An exposed methionine, set in a helix near a valine and an isoleucine, marked the binding site on the target, an ADF-H domain-containing protein. A neighboring sheet and several charged side chains completed the surface. The starting binder was a 65-residue miniprotein that met this site with two helices.

Target sequence: MNREVKVDTPEILEAYERVRSDKDETNWLLLSNASGKDKELTLTATGSGGLDELTSRFDEGQGQFGYVRVEYANDSESTRVKFVLVVWIGREVRGMRMRGVINETNEVKRVLSHFSFDIKTDDKAELKTADVVQKLRRAGGADYNGGRG

Starting binder sequence: QNLLERLREVMELAMFFLGQDIREAGGDPAAIRQIIEEFLVQFIEVLENLLEEAEEEEEEEQQQQ

Folding the sequences together gives this model.
Amino acid sequence: MNREVKVDTPEILEAYERVRSDKDETNWLLLSNASGKDKELTLTATGSGGLDELTSRFDEGQGQFGYVRVEYANDSESTRVKFVLVVWIGREVRGMRMRGVINETNEVKRVLSHFSFDIKTDDKAELKTADVVQKLRRAGGADYNGGRG
Amino acid sequence: QNLLERLREVMELAMFFLGQDIREAGGDPAAIRQIIEEFLVQFIEVLENLLEEAEEEEEEEQQQQ
Repeated sequence: MNREVKVDTPEILEAYERVRSDKDETNWLLLSNASGKDKELTLTATGSGGLDELTSRFDEGQGQFGYVRVEYANDSESTRVKFVLVVWIGREVRGMRMRGVINETNEVKRVLSHFSFDIKTDDKAELKTADVVQKLRRAGGADYNGGRG
Repeated sequence: QNLLERLREVMELAMFFLGQDIREAGGDPAAIRQIIEEFLVQFIEVLENLLEEAEEEEEEEQQQQ
């Protein structure tokens, strides 16, 4: 019973690299356990429509993981690129899923390891792009250890 | 601190699930008690697994020295 959730498959790693790449239009990926089998996370979608498109794909009946590239203006002359992990815990999936989702999240973070923060949610309203960008702007200052502004 | 960060993650997810279940219970004390009891069993198992992983990592470091 000590089998790990396998996230580092070629398919998932390729999508991760595409989302991270400045040269690829793909900017989000979605991992789902749509089969209902324990420990079977698969890549079920990718896209180029940003966080709003990713958010539209979350399903109330599933636990899912979204990884998204978010680009926003730093000031009038520059932009920043940051990555966010979304841990989606649909409202209709309860109880029996806690241990599994914890194990899945650990493996997802180990493999998709480069992000500014993660958001755990069951409410799409918490994933509006403007709100996430505002949180990223605040977190950007926190990235500097010596940054006492 | 890899272990402390992993503990924080487990705590955040566990509290999220507990909150979802309690909200569904609608204030029924018997249902809430059952939810908490089942939660504690699962939560302890998750914490034990996490600590076991940390002990295995420590043992591997000692073998390298």

All structures and changes in binding described here were predicted by computation, and none was observed experimentally. In each round, a script made substitutions in the best binder so far, termed the reference.

Round 1 changed binder glutamate 24 to leucine and glutamate 53 to phenylalanine. Glu24, in helix 1, had formed a salt bridge with target Arg94, while Glu53, in helix 2, had no stable contact. The pair was predicted to be tolerated but brought no gain and was not kept. Leu24 only grazed target Arg91 and Phe53 found no partner, so neither hydrophobic side chain appeared usefully buried.

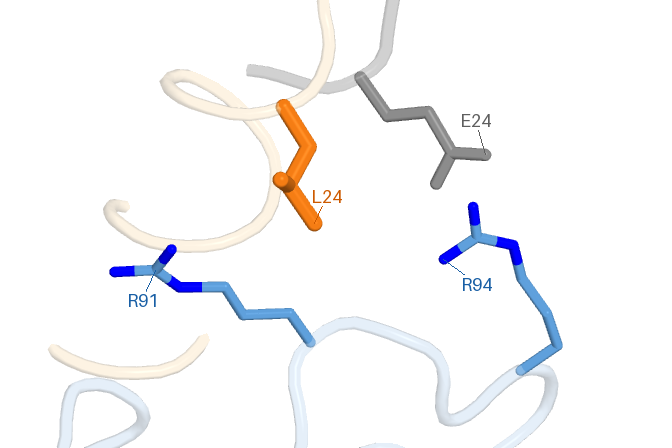
Binder glutamate 24 to leucine, with the old side chain in gray, the new one in orange, and target Arg91 and Arg94 in blue. Dashes in these pictures mark polar contacts in a single prediction; the text goes by what most predictions agree on, which may be fewer bonds.

Round 2 changed glutamine 42 to tryptophan and glutamate 53 to tyrosine in binder helix 2. Of the two, only Gln42 had touched the target, at Met98. The variant underperformed in silico. Trp42 merely brushed target Arg99 and Ile102, and Tyr53 remained unengaged. Binder Phe39 lost target Met98 and binder Gln20 lost a backbone hydrogen bond, suggesting that the added bulk disturbed the fit.

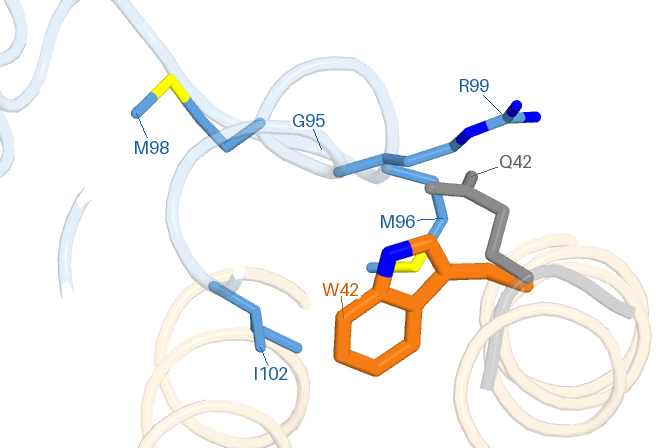
Binder glutamine 42 to tryptophan, beside target Met98, Arg99 and Ile102.

Round 3 changed binder leucine 13 to methionine and glutamine 20 to arginine. Leu13 had rested on target Ile102, Thr105 and Lys120, and Gln20 had hydrogen-bonded to target Asp122 and the Ile89 backbone. The prediction was essentially unchanged, and the reference stood. Met13 additionally reached target Ile89 and Val101, while Arg20 added backbone hydrogen bonds and a salt bridge to Asp122. These richer contacts did not explain the lack of gain.

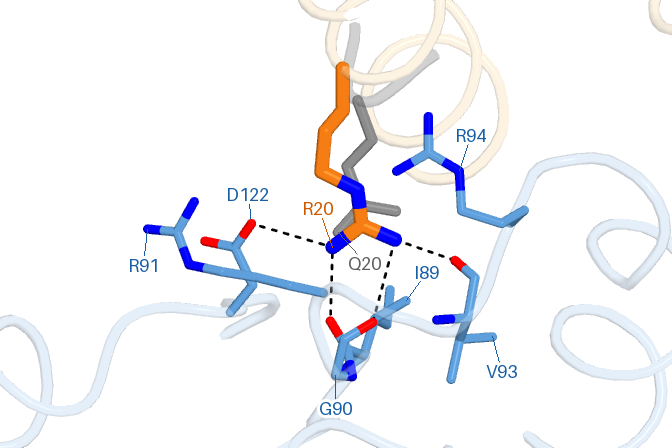
Binder glutamine 20 to arginine, with target Ile89, Gly90, Val93 and Asp122.

In round 4, the binder substitutions were alanine 14 to methionine and arginine 23 to glycine. The original residues had lightly touched target Met98 and Asp122, respectively. This combination was expected to hurt. Met14 lay against target Met98 and Ile102, but binder Phe39 and Val46 lost their respective contacts with those residues. Methionine may have crowded out helix 2, or glycine may have destabilized helix 1.

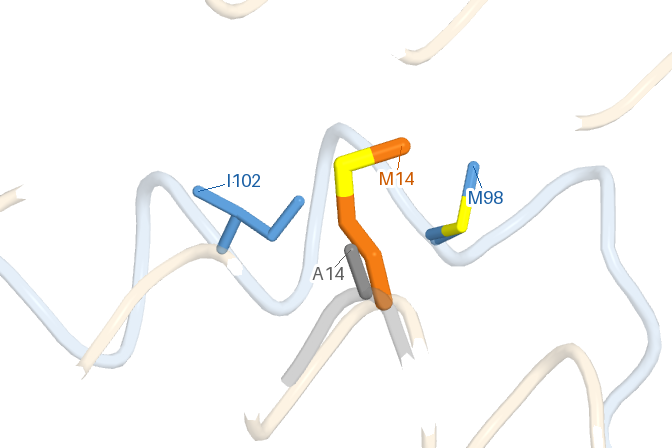
Binder alanine 14 to methionine, near target Met98 and Ile102.

Round 5 changed binder alanine 14 to tyrosine and phenylalanine 16 to tyrosine. Ala14 had bordered target Met98, and Phe16 had covered target Ile89, Thr121 and Asp122. The pair was predicted to be severely damaging. No reliable bound arrangement emerged, so contacts could not explain the loss or assign it to either tyrosine.

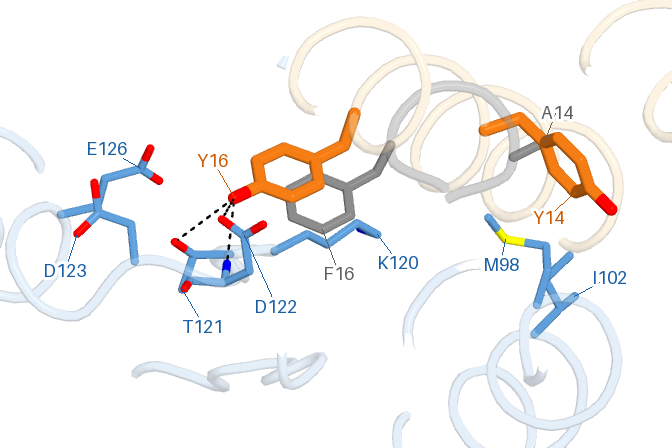
Binder alanine 14 to tyrosine and phenylalanine 16 to tyrosine, with target Met98, Ile102, Thr121 and Asp122.

Round 6 changed only glutamate 9 to threonine in binder helix 1. Glu9 had paired with target Lys109 while lying near the like-charged target Asp118. The substitution was neutral in silico and was not retained. Thr9 touched target Thr105 and hydrogen-bonded to Lys109, so new contacts and reduced repulsion plausibly offset the lost salt bridge.

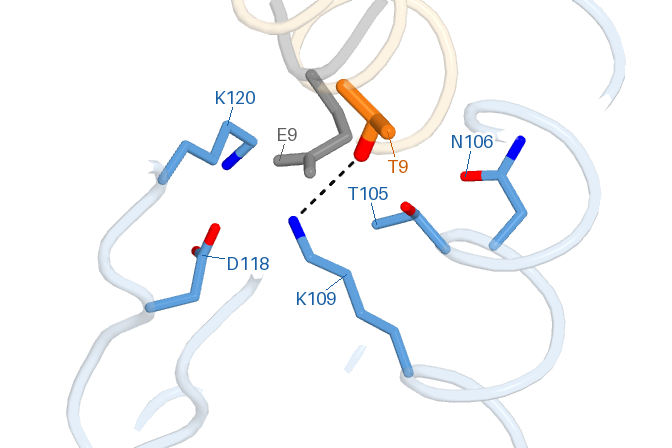
Binder glutamate 9 to threonine, with target Thr105, Lys109 and Asp118.

Round 7 changed valine 46 to isoleucine in binder helix 2, where Val46 had contacted target Arg99 and Ile102. The substitution was predicted to be advantageous, and the variant became the reference. Ile46 preserved both contacts and added target Met98. Its extra carbon probably filled space against the target helix without requiring rearrangement.

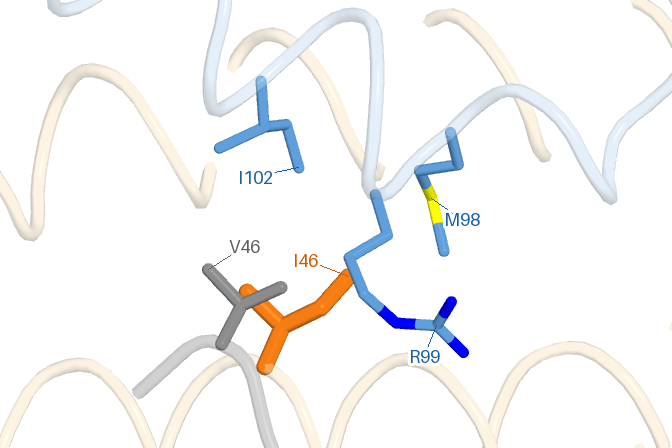
Binder valine 46 to isoleucine, beside target Met98, Arg99 and Ile102.

Round 8 changed binder glutamate 53 to aspartate. In the new reference, Glu53 had touched target Met1 and hydrogen-bonded to its backbone. The change was expected neither to help nor to hurt and was set aside. The shorter Asp53 scarcely reached Met1, implying that this peripheral contact mattered little.

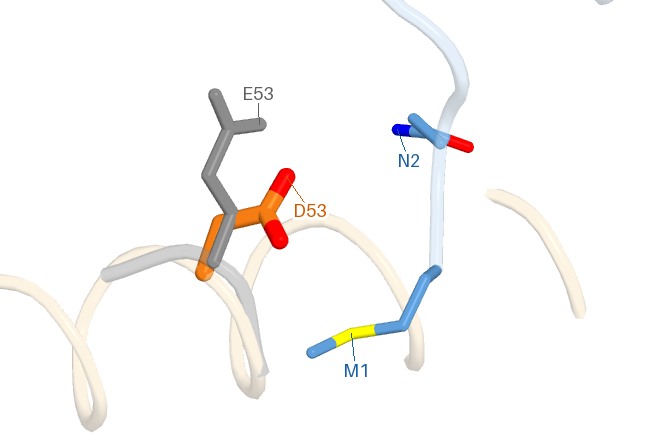
Binder glutamate 53 to aspartate, near target Met1 and Asn2.

Round 9 changed binder glutamate 9 to tryptophan and isoleucine 46 to serine. Glu9 had formed salt bridges with target Lys109 and Lys120, and Ile46 had spanned target Met98, Arg99 and Ile102. In silico, the variant underperformed by a wide margin. Trp9 leaned on target Thr105 and Lys109 without charge pairing, and Ser46 made only glancing contacts. Lost hydrophobic packing was a likely cause, although the two effects were not separated.

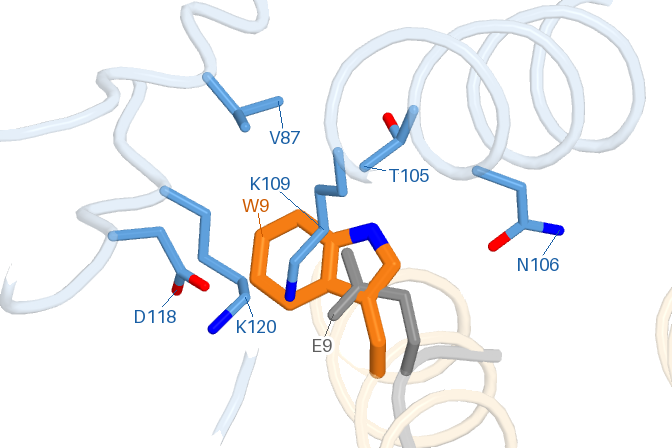
Binder glutamate 9 to tryptophan, with target Thr105, Lys109 and Lys120.

Round 10 changed binder valine 10 to threonine and glutamine 20 to arginine. Val10 had touched target Ile102, and Gln20 had bonded to target Asp122 and the Ile89 backbone. The pair was expected to help, and both substitutions were carried forward. Thr10 still met Ile102. Arg20 formed a salt bridge with Asp122 and hydrogen bonds to the backbone of target Ile89, Gly90 and Val93, despite the nearby positive charge of target Arg94. Binder Glu24 gained a salt bridge to Arg94, while binder Arg23 lost one to Asp122. Arginine's several hydrogen-bond donors plausibly suited the backbone carbonyls, but it had brought no gain alongside Met13 in round 3 and could not take sole credit.

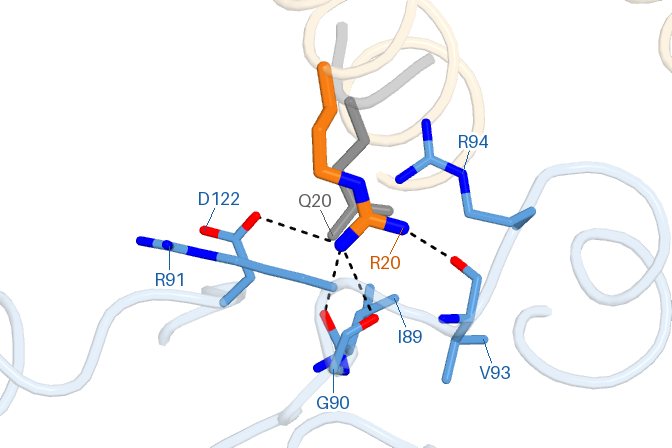
Binder glutamine 20 to arginine, with target Ile89, Gly90, Val93, Arg94 and Asp122.

Round 11 changed only binder phenylalanine 16 to glutamine, replacing a ring that had lain across target Ile89, Thr121 and Asp122. This was predicted to be highly damaging. Gln16 just skimmed target Ile89 and Lys120, suggesting that a flexible polar side chain could not replace the ring's broad packing on the sheet.

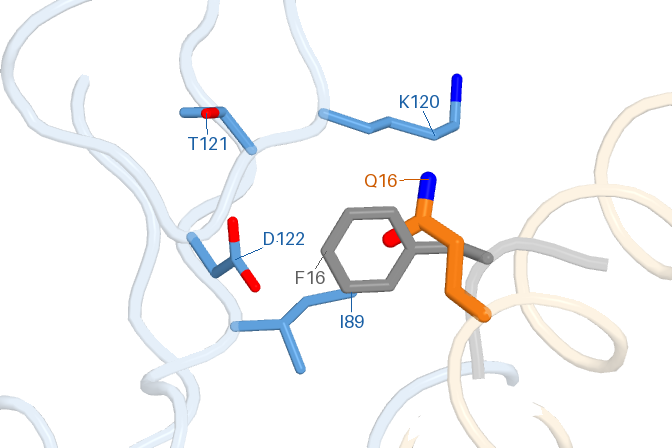
Binder phenylalanine 16 to glutamine, with target Ile89, Lys120, Thr121 and Asp122.

Round 12 changed binder glutamate 9 to threonine and leucine 13 to valine. Glu9 had paired with target Lys109 and Lys120 near Asp118, and Leu13 had contacted target Ile102, Thr105 and Lys120. The variant outperformed the reference in silico and replaced it. Thr9 touched target Thr105 and Asn106 and hydrogen-bonded to Lys109. Val13 kept leucine's partners and added target Val101, while binder Arg6 reached Asn106. The smaller side chains may have let helix 1 settle closer. Since Thr9 alone had been neutral in an earlier reference, the gain probably involved valine or the combination.

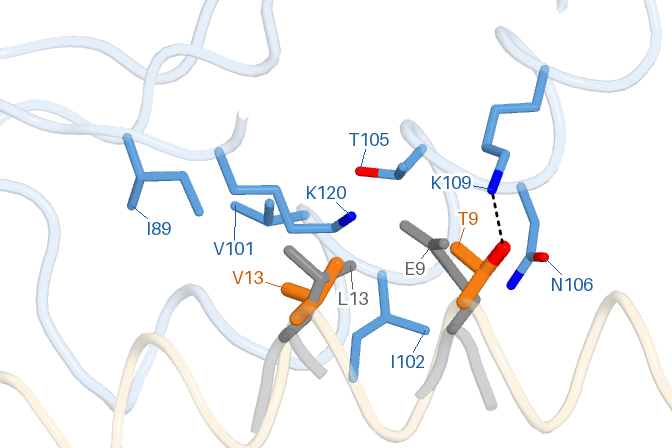
Binder glutamate 9 to threonine and leucine 13 to valine, with target Val101, Ile102, Thr105, Asn106 and Lys109.

Round 13 changed binder glutamate 12 to histidine and phenylalanine 17 to leucine. Glu12 had formed a salt bridge with target Lys120, and Phe17 had nestled among target Ile89, Val93, Arg94, Gly95, Met98 and Val101. Together, the substitutions were expected to hurt. His12 hydrogen-bonded to Lys120, and Leu17 retained only Met98. An underfilled pocket, the lost charge pair, or both could have been responsible.

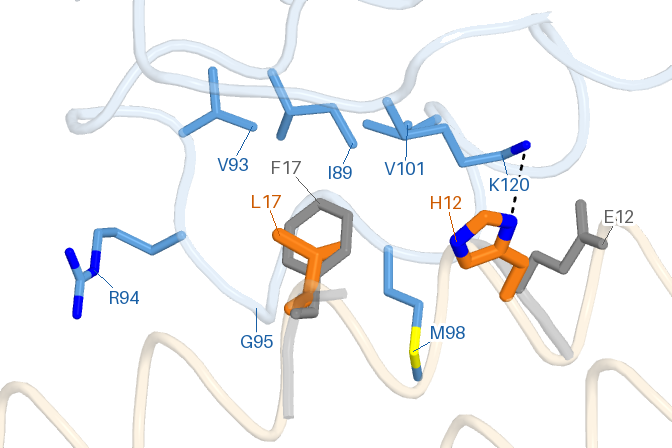
Binder glutamate 12 to histidine and phenylalanine 17 to leucine, with target Ile89, Met98, Val101 and Lys120.

In round 14, the binder substitutions were glutamate 12 to leucine and phenylalanine 16 to tyrosine. Glu12 had paired with target Lys120, and Phe16 had covered target Ile89 and Lys120 through Asp122. The design underperformed in silico. Tyr16 preserved most of that packing and hydrogen-bonded to Asp122, while Leu12 touched Lys120 without a salt bridge. The new bonds may not have repaid the lost charge pair or the cost of stripping water from the hydroxyl.

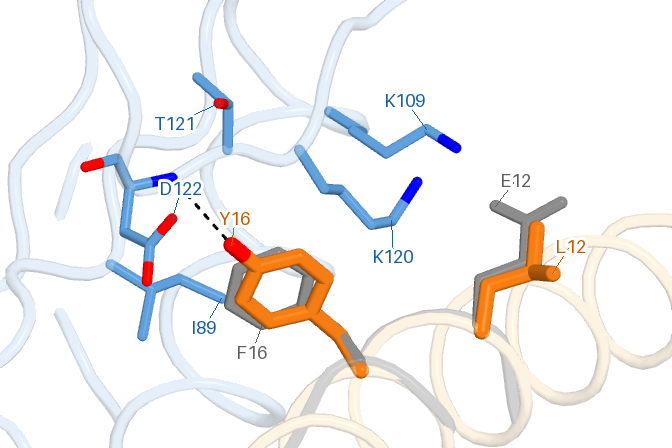
Binder glutamate 12 to leucine and phenylalanine 16 to tyrosine, with target Ile89, Lys120 and Asp122.

Round 15 changed glutamate 45 to threonine and glutamate 61 to aspartate in binder helix 2. Only Glu45 had engaged the target, through a salt bridge with Arg99. The pair was predicted to be tolerated, leaving the reference in place. Neither new residue made a lasting contact, so that bridge appeared dispensable.

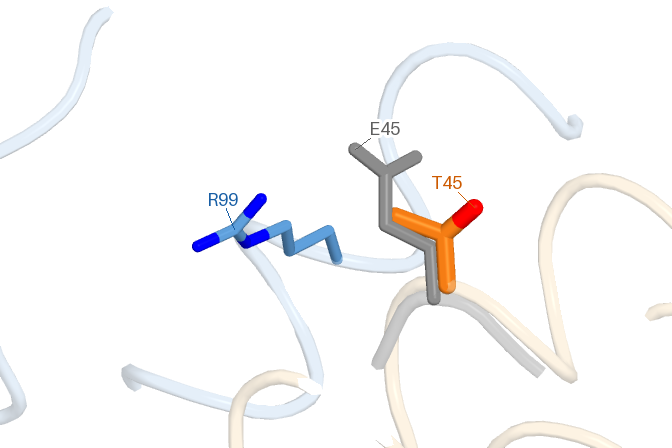
Binder glutamate 45 to threonine, near target Arg99.

Round 16 changed binder phenylalanine 16 to methionine and glutamine 42 to tyrosine. Phe16 had covered the target sheet, and Gln42 had touched target Met98 and hydrogen-bonded to the Gly95 backbone. The combination was predicted to be damaging. Met16 kept the ring's partners, whereas Tyr42 met target Met98 and Arg99 without the hydrogen bond, and binder Ile46 lost Met98. As in round 2, an aromatic residue at position 42 may have shifted helix 2, though methionine could also have contributed.

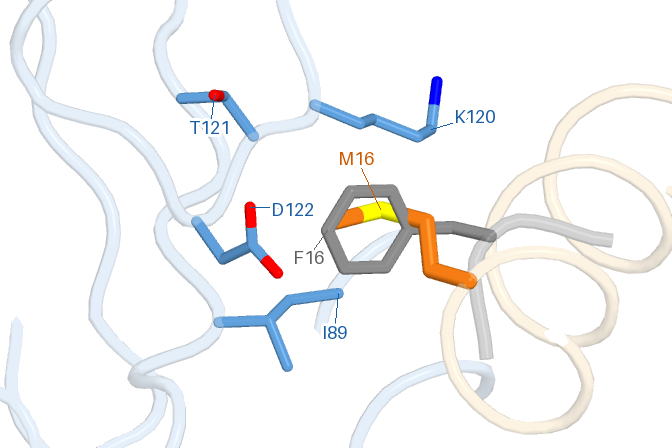
Binder phenylalanine 16 to methionine, with target Ile89, Lys120, Thr121 and Asp122.

Round 17 changed binder threonine 9 to isoleucine and phenylalanine 43 to tyrosine. Thr9 had engaged target Thr105, Asn106 and Lys109, and Phe43 had grazed target Met98. The variant roughly matched the reference in silico and was not adopted. Ile9 touched the same three residues without a hydrogen bond, and Tyr43 had no persistent contact. Packing may therefore have been sufficient at position 9.

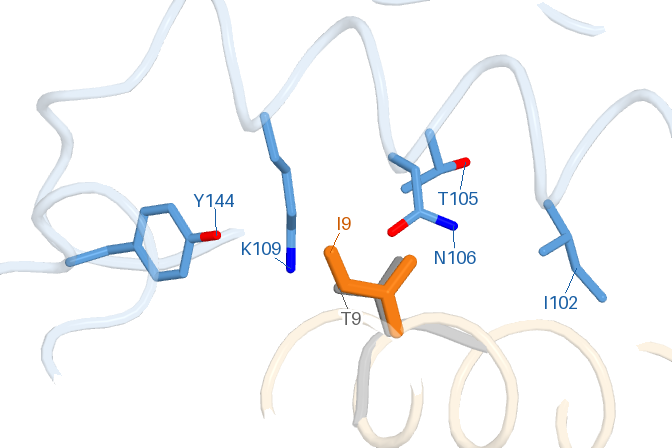
Binder threonine 9 to isoleucine, with target Thr105, Asn106 and Lys109.

Round 18 changed binder alanine 14 to tryptophan and phenylalanine 16 to leucine. Ala14 had lightly touched target Met98 and Ile102, and Phe16 had spanned target Ile89 and Lys120 through Asp122. These changes were expected to hurt. Trp14 rested on Met98, Leu16 kept only Ile89 and Thr121, and binder Val13 and Phe17 lost target Thr105 and Val101, respectively. Crowding at position 14 and reduced coverage at position 16 were both plausible causes.

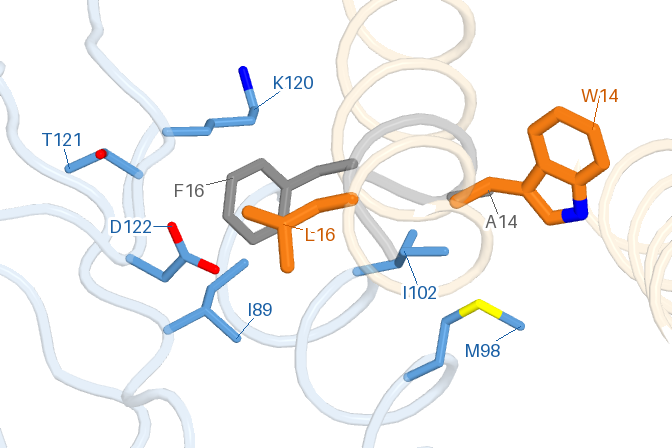
Binder alanine 14 to tryptophan and phenylalanine 16 to leucine, with target Ile89, Met98, Ile102 and Thr121.

The best design overall was the reference established in round 12, which far outperformed the starting binder in silico and had a confidently predicted interface. It carried glutamate 9 to threonine, valine 10 to threonine, leucine 13 to valine, glutamine 20 to arginine and valine 46 to isoleucine.

Final binder sequence: QNLLERLRTTMEVAMFFLGRDIREAGGDPAAIRQIIEEFLVQFIEILENLLEEAEEEEEEEQQQQ

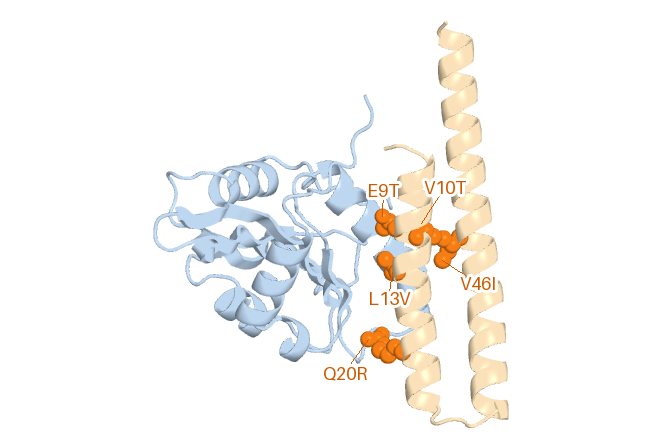
The final complex, with the target in pale blue, the binder in pale orange, and side chains that differ from the start as orange spheres.

The predictions favored a closely fitted hydrophobic center, with binder Phe16 on the target sheet, Phe17 in the pocket between target Ile89, Met98 and Val101, and binder Ile46 against target Met98, Arg99 and Ile102. Around it, they favored compact residues at binder positions 9, 10 and 13, facing the target helix, and an arginine at position 20 addressing the target backbone and Asp122, although these gains arose only in pairs. Binder Glu12 was best left paired with target Lys120, on similarly paired evidence, whereas the salt bridges of binder Glu24 and Glu45 appeared optional. The predictions most clearly disfavored replacing Phe16 with glutamine. They also disfavored every tested combination that otherwise replaced Phe16 or Phe17, enlarged binder Ala14, placed an aromatic ring at position 42, or put a small polar residue at position 46.